Shaping a minibinder against a Bacillus Rhs protein

A histidine at the tip of a helix marks this site on the type IV secretion protein Rhs from Bacillus. Beside it, leucines and isoleucines form a nonpolar patch with charged residues around the rim. The starting binder, a helical protein of 92 residues, meets this surface with its first two helices.

Target sequence: MAGSVNATKMNKLKNAIQNNIFSVDELSEISKKMSDLGITKEYNEALIKLDFGKYLRGLIDDPPTAMRNPHAHHILFKKGLGQKQKILVQEGQEILRKHGIEPIIGEENLVWAPNTVIGQF

Starting binder: SRRERNAYLGQIFIVFAYAALKAGYSFDDVLAFYRDAFGDSSLEEVIDDFRREYEPSPELDRELDEFARAFNARDKDSLFRHAQRILELLNQ

Folding the sequences together gives this model.
Amino acid sequence: MAGSVNATKMNKLKNAIQNNIFSVDELSEISKKMSDLGITKEYNEALIKLDFGKYLRGLIDDPPTAMRNPHAHHILFKKGLGQKQKILVQEGQEILRKHGIEPIIGEENLVWAPNTVIGQF
Amino acid sequence: SRRERNAYLGQIFIVFAYAALKAGYSFDDVLAFYRDAFGDSSLEEVIDDFRREYEPSPELDRELDEFARAFNARDKDSLFRHAQRILELLNQ
Repeated sequence: MAGSVNATKMNKLKNAIQNNIFSVDELSEISKKMSDLGITKEYNEALIKLDFGKYLRGLIDDPPTAMRNPHAHHILFKKGLGQKQKILVQEGQEILRKHGIEPIIGEENLVWAPNTVIGQF
Repeated sequence: SRRERNAYLGQIFIVFAYAALKAGYSFDDVLAFYRDAFGDSSLEEVIDDFRREYEPSPELDRELDEFARAFNARDKDSLFRHAQRILELLNQ
């Protein structure tokens, strides 16, 4: 399947992941399969479109009740950086996966945060 | 540039160290990641590049020094504690 991506199947996969259908081991196997098929870029693009609030509520404990307007927050890769940083983000994602951490959907890189983010860009 | 790469990948390494050690990985697993990212560069060189790019607060700077000390001493428990504190400071 290298070089050809079925958008409908990718969207169904994204939705299945969002609904916590897959175990951690199954997510690792999916990531490896996307790499073997040469479509990791398309897979990552689909993953960033997840409703991470819905995903994270099925993955870890709910946010603290006192937290105002909680949202799922990536510890790394929080924002669209300039084009130079996109290359570094890709390199970091590759190294993280090589060493067993899913960069976009791994709970290790996701936390609850309040919706009072300041200093975007 | 190498300085920008070290500064960015240094943050990724700290996330990895925290996450891997929390999940029960060994120090050698943390070291394997480090070598993939930085080769033979010392962690002090990586941290110096971070300092040049981001000018850390005095508290963050002290935690980076303690993180490097723990890494060089192969002190898994200290490495985890300082990684956690660094991530808290970066996320403020």

All structures here are predicted, and every effect on binding is a computed judgment of the modelled interface, not a measurement. Each mutant is made from and compared with the best design so far, the template.

We begin with tryptophan in place of the binder's Ala37, which sits on helix 2 and just grazes the target's Ile95. The calculation disfavors it. The mutant cannot be placed confidently on the target, perhaps because an indole needs more room than this edge offers.

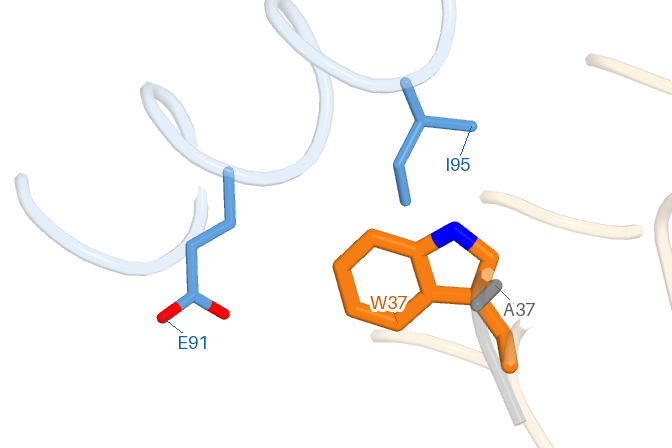
Tryptophan in place of Ala37 near target Glu91 and Ile95, with the old side chain gray, the new one orange and target residues blue. Throughout, dashed lines are the polar contacts of just the one model drawn; the discussion ignores those that don't recur across predictions.

On binder helix 1, Arg5 lies against the target's Leu88 and forms a salt bridge with its Glu91. Lysine in place of Arg5 is disfavored, and the predicted binding mode becomes uncertain. Since the charge is unchanged, arginine's reach and broad guanidinium group may be what matter.

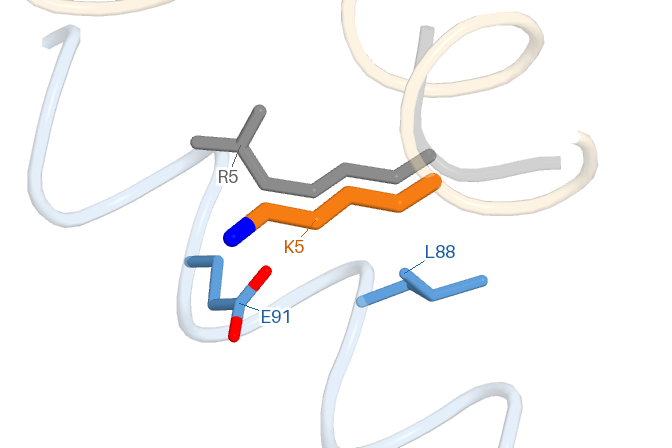
Lysine in place of Arg5, with target Leu88 and Glu91.

Next comes threonine in place of Asp36, a helix 2 residue that packs and forms a salt bridge with the target's Lys98 and hydrogen bonds to its His99, the landmark histidine. This mutant is disfavored too, and has no reliable docked structure. Short, branched threonine probably gives up those links without supplying enough packing to replace them.

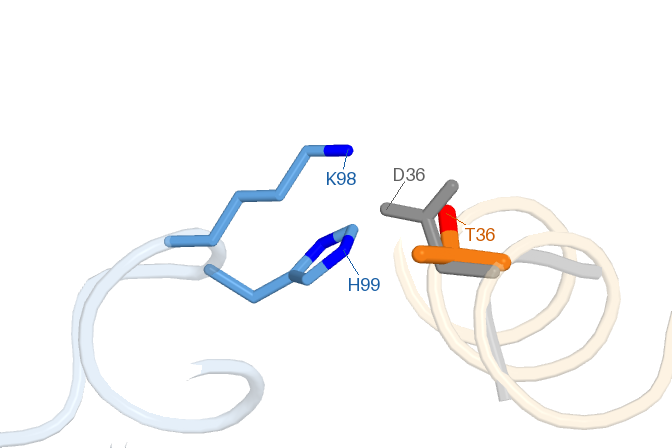
Threonine in place of Asp36, overlaid on the template's pose beside target Lys98 and His99.

Tyr25, in the loop between the binder's first two helices, only brushes target His99. Arginine in place of Tyr25 is favored by the calculation and becomes the template. It hydrogen bonds to the backbone of His99. Helix ends expose carbonyl oxygens, so a long, positive side chain plausibly suits this spot.

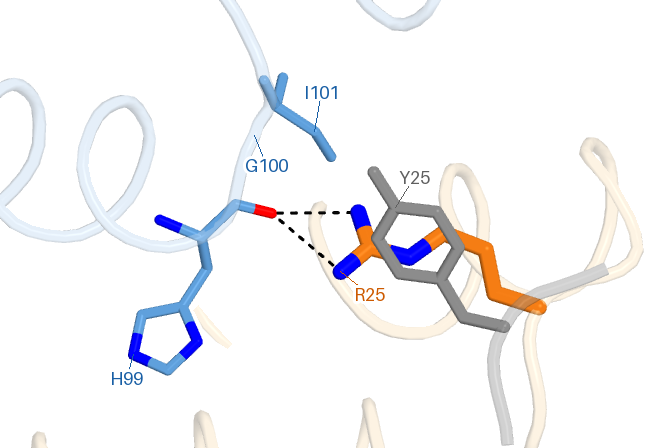
Arginine in place of Tyr25, with target His99, Gly100 and Ile101.

Valine in place of Tyr8 shrinks a helix 1 side chain that rests on the target's Leu88 and Val89. The calculation is indifferent, so the template stays. Valine reaches both partners, suggesting that a small nonpolar group is enough.

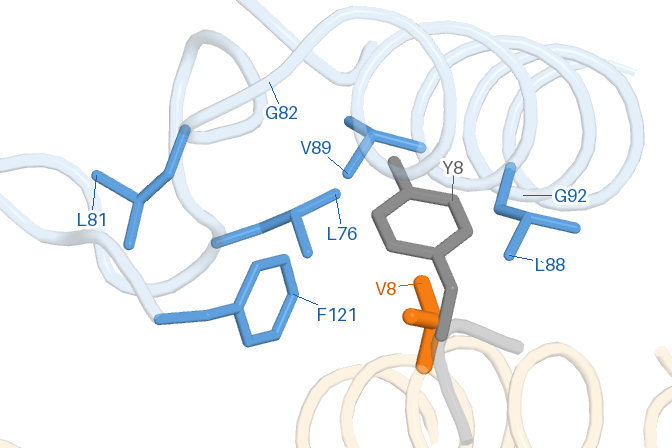
Valine in place of Tyr8, with target residues including Leu88 and Val89.

A turn along the helix, Ile12 packs against the target's Leu76 and Leu96. Serine in place of Ile12 comes out about even and is not kept. Serine only skims those leucines and target Gly92, while the binder's Leu87 picks up target Phe121. That distant contact might offset the lost packing.

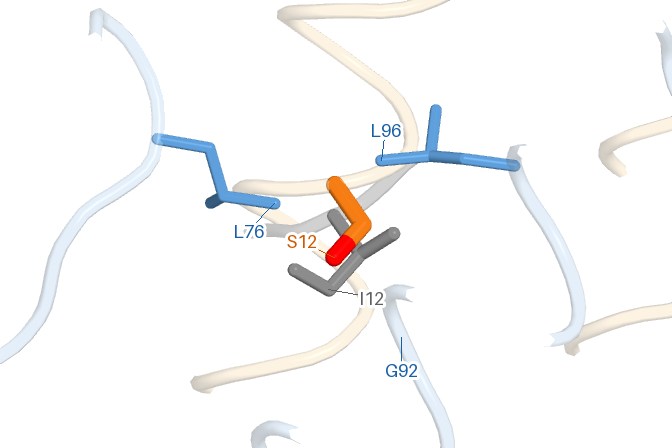
Serine in place of Ile12, with target Leu76, Gly92 and Leu96.

Histidine in place of Phe33 changes the helix 2 ring that covers the target's Ile95, Leu96 and His99. The mutation is disfavored. Histidine keeps Ile95 and His99 but loses Leu96, so a smaller, more polar ring seems a poorer match for this greasy surface.

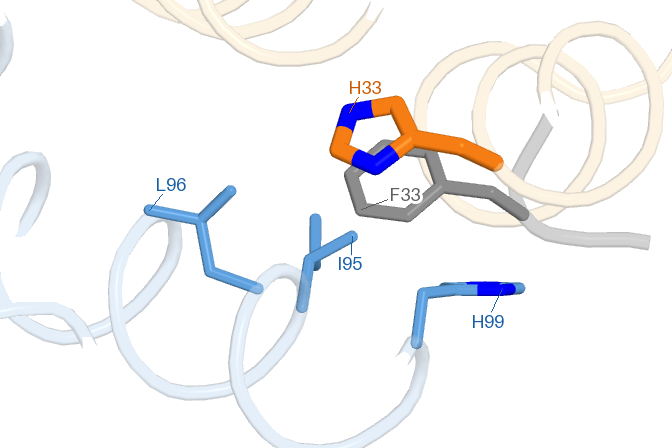
Histidine in place of Phe33, with target Ile95, Leu96 and His99.

Back in the binder's loop, lysine in place of Arg25 alters the side chain bonded to the backbone of target His99. The calculation sees little difference, and arginine stays. Lysine makes no persistent contact with the target, which implies that the hydrogen bond is dispensable and that a flexible, positive side chain may suffice.

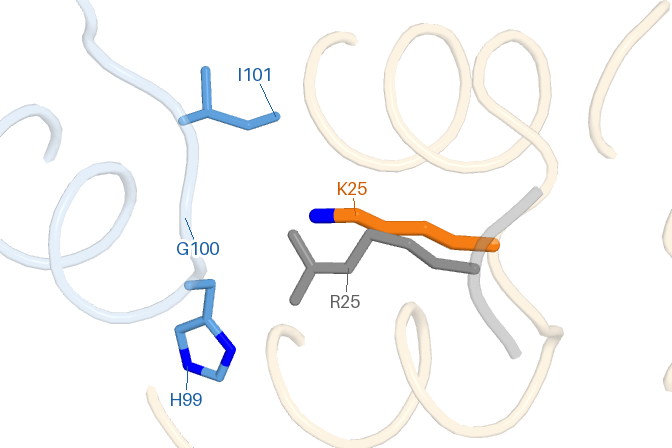
Lysine in place of Arg25, with target His99, Gly100 and Ile101.

One mutant combines valine in place of Tyr8, isoleucine in place of Val15, lysine in place of Ala23 and valine in place of Ala68. In the template, Tyr8 touches target Leu88 and Val89, and Val15, also on helix 1, touches target Ile75. Neither Ala23 on that helix nor Ala68 on helix 4 has a steady partner. The set is neither favored nor disfavored, and is left behind. Val8 holds the same partners and Val68 has none. On the target, Ile15 adds Leu76, Lys23 forms a salt bridge with Glu108, and the unchanged Ile12 gains Phe77. These extra contacts do not explain the flat result.

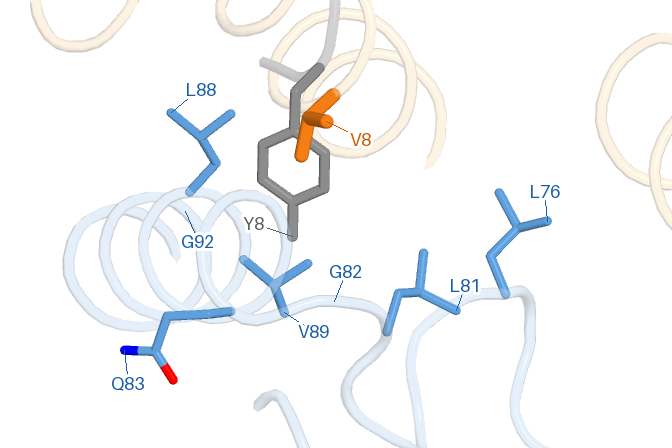
Valine in place of Tyr8 within the combined mutant, with target residues including Leu88 and Val89.

Leucine in place of Arg25 puts a hydrocarbon where the binder hydrogen bonds to the backbone of target His99. The calculation strongly disfavors it and finds no convincing arrangement of the pair. Tyrosine, arginine and lysine all have polar tips, and the latter two a positive charge, so leucine may simply be too nonpolar for this helix end.

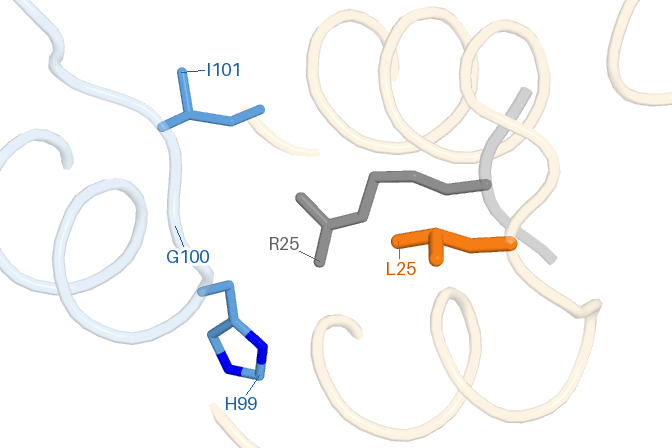
Leucine in place of Arg25, with target His99, Gly100 and Ile101.

Phenylalanine in place of Val15 enlarges a binder residue that packs only on target Ile75. It is strongly favored and gives a new template. The ring spans the target's Ile75, Leu76, Leu96, Ile101, Glu108 and Asn109, apparently filling a hollow that valine and isoleucine leave partly empty. Binder helix 5 also engages: Gln84 hydrogen bonds to the backbone of target Phe121, and Leu87 and Glu88 pack against that residue. The ring may thus help seat the whole binder.

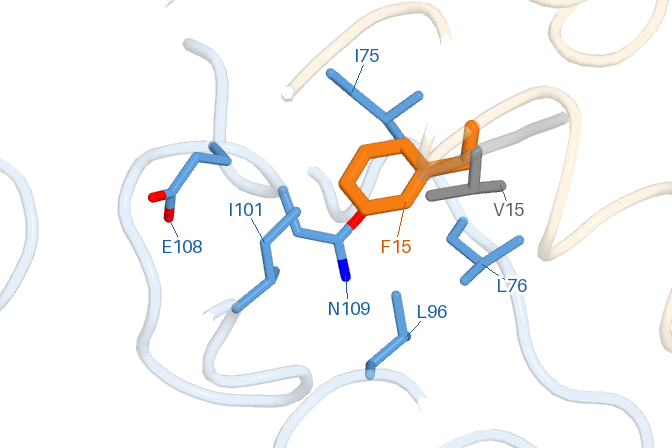
Phenylalanine in place of Val15, with target Ile75, Leu76, Leu96, Ile101, Glu108 and Asn109.

Another combination brings valine in place of Tyr8, alanine in place of Asp29, leucine in place of Asp36 and valine in place of Ala68. Beforehand, Tyr8 lies on target Leu88 and Val89, while Asp36 packs on target Ile95 and Lys98, with its salt bridge to Lys98 and hydrogen bond to His99. Asp29, on helix 2, and Ala68 make no lasting target contact. The calculation favors this mutant, and all four mutations enter the template.

Val8 now also touches the target's Gln85, Ala29 grazes its His99, Leu36 packs on its Ile95 and His99, and Val68 stays clear. Elsewhere, binder Leu9 gains target Gly92, Ile12 gains Phe77 and Gly92, and Phe15 lets go of Ile101. Leucine may replace the aspartate's polar links with packing in a way threonine could not, but no single mutation can be credited.

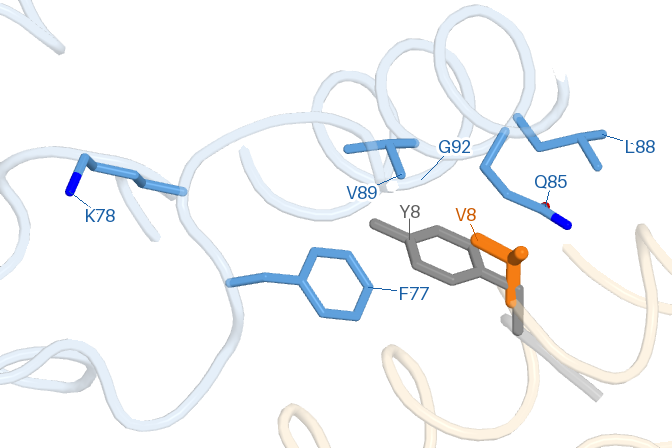
Valine in place of Tyr8 within this combination, with target residues including Gln85, Leu88 and Val89.

Gln11, on binder helix 1, leans on the target's Leu76. Isoleucine in place of Gln11 is disfavored by the calculation. It hardly reaches Leu76, and binder Leu9 shifts from target Gly92 to Glu91. Branching close to the backbone probably costs reach, despite the more hydrophobic side chain.

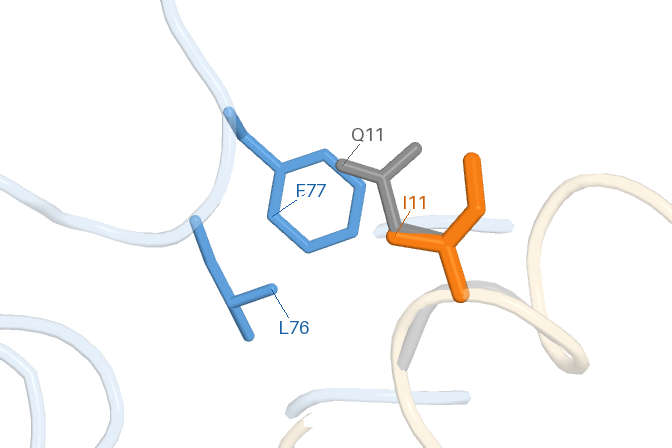
Isoleucine in place of Gln11, with target Leu76 and Phe77.

Changing helices 1 and 5 together, we have glutamate in place of Val8, leucine in place of Ile12, arginine in place of Glu88 and leucine in place of Asn91. On the target, Val8 contacts Gln85, Leu88 and Val89; Ile12 contacts Leu76, Phe77, Gly92 and Leu96; Glu88 packs on Phe121; and Asn91 hydrogen bonds to His73 and the backbone of Ile75. The mutant is heavily disfavored, with no trustworthy complex. A charge against nonpolar residues and the loss of asparagine's hydrogen bonds are both plausible causes, though the four mutations cannot be separated.

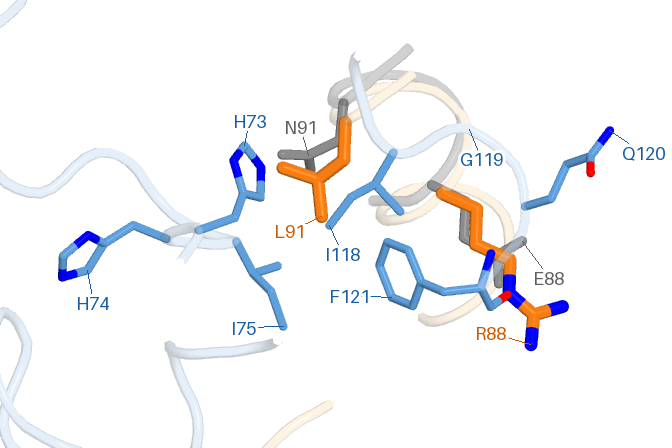
Leucine in place of Asn91 and arginine in place of Glu88, overlaid on the template's pose near target residues including His73, Ile75 and Phe121.

Glutamate in place of Leu9 changes the helix 1 residue lying over the target's Gly92. The calculation strongly disfavors it, and the binder's placement becomes uncertain. Glycine leaves a bare stretch of helix that leucine can cover, whereas a carboxylate would likely be partly buried there and repelled by target Glu91.

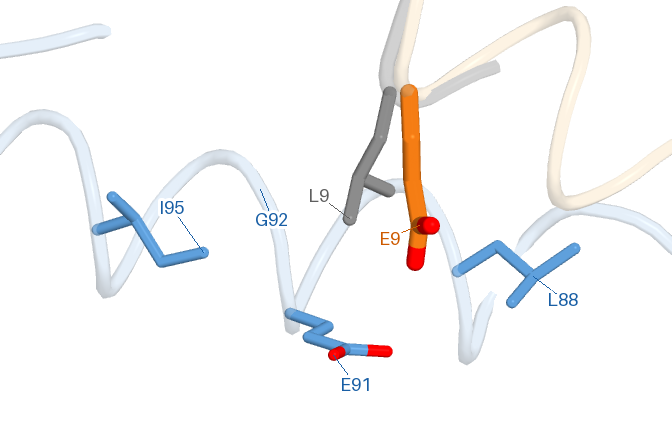
Glutamate in place of Leu9, overlaid on the template's pose with target Leu88, Glu91, Gly92 and Ile95.

Ala19, farther along binder helix 1, packs against the target's Glu108. Glycine in place of Ala19 is also strongly disfavored. It makes only glancing contact with target Ile101 and Glu108; binder Phe15 regains Ile101, while Leu9 loses Gly92. Removing the methyl probably both sacrifices packing and loosens the helix that carries much of the interface.

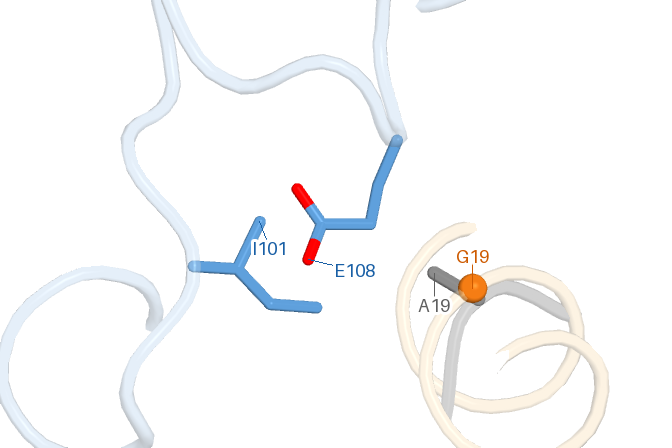
Glycine in place of Ala19, with target Ile101 and Glu108.

The best design overall carries Val8, Phe15, Arg25, Ala29, Leu36 and Val68. The calculation strongly favors it over the start and predicts its interface with confidence.

Final binder: SRRERNAVLGQIFIFFAYAALKAGRSFDAVLAFYRLAFGDSSLEEVIDDFRREYEPSPELDRELDEFVRAFNARDKDSLFRHAQRILELLNQ

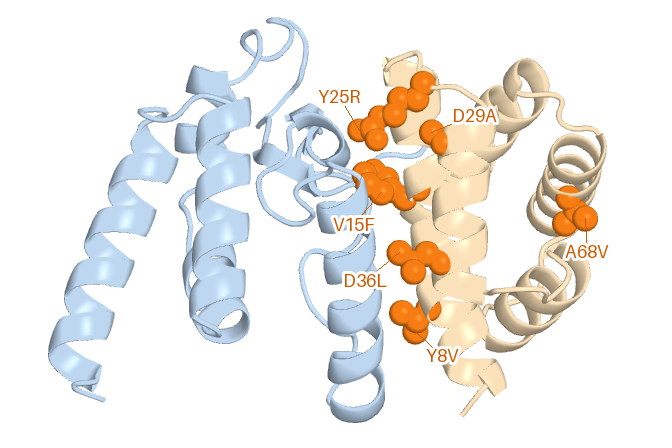
The whole final complex, with the target pale blue, the binder pale orange and side chains that differ from the start as orange spheres.

The predictions favor a binder that covers the target's nonpolar patch closely. The clearest preference is for a large aromatic ring at binder position 15, among target Ile75, Leu76 and Leu96. Phe16 and Phe33 continue the cover toward target His99, with Leu9 over Gly92 and Ala19 against Glu108. Position 8 can be small and nonpolar, Ile12 is more forgiving than its contacts suggest, and leucine is accepted at 36, at least alongside its companion mutations.

At the rim, the predictions favor arginine at binder position 5 beside target Glu91, glutamine over isoleucine at 11, and a long, positive residue at 25. Helix 5 adds packing on target Phe121 and hydrogen bonds from Asn91, though these are not tested singly. The calculation argues most strongly against glutamate at 9, glycine at 19 and leucine at 25, and also against histidine at 33, threonine at 36 and tryptophan at 37.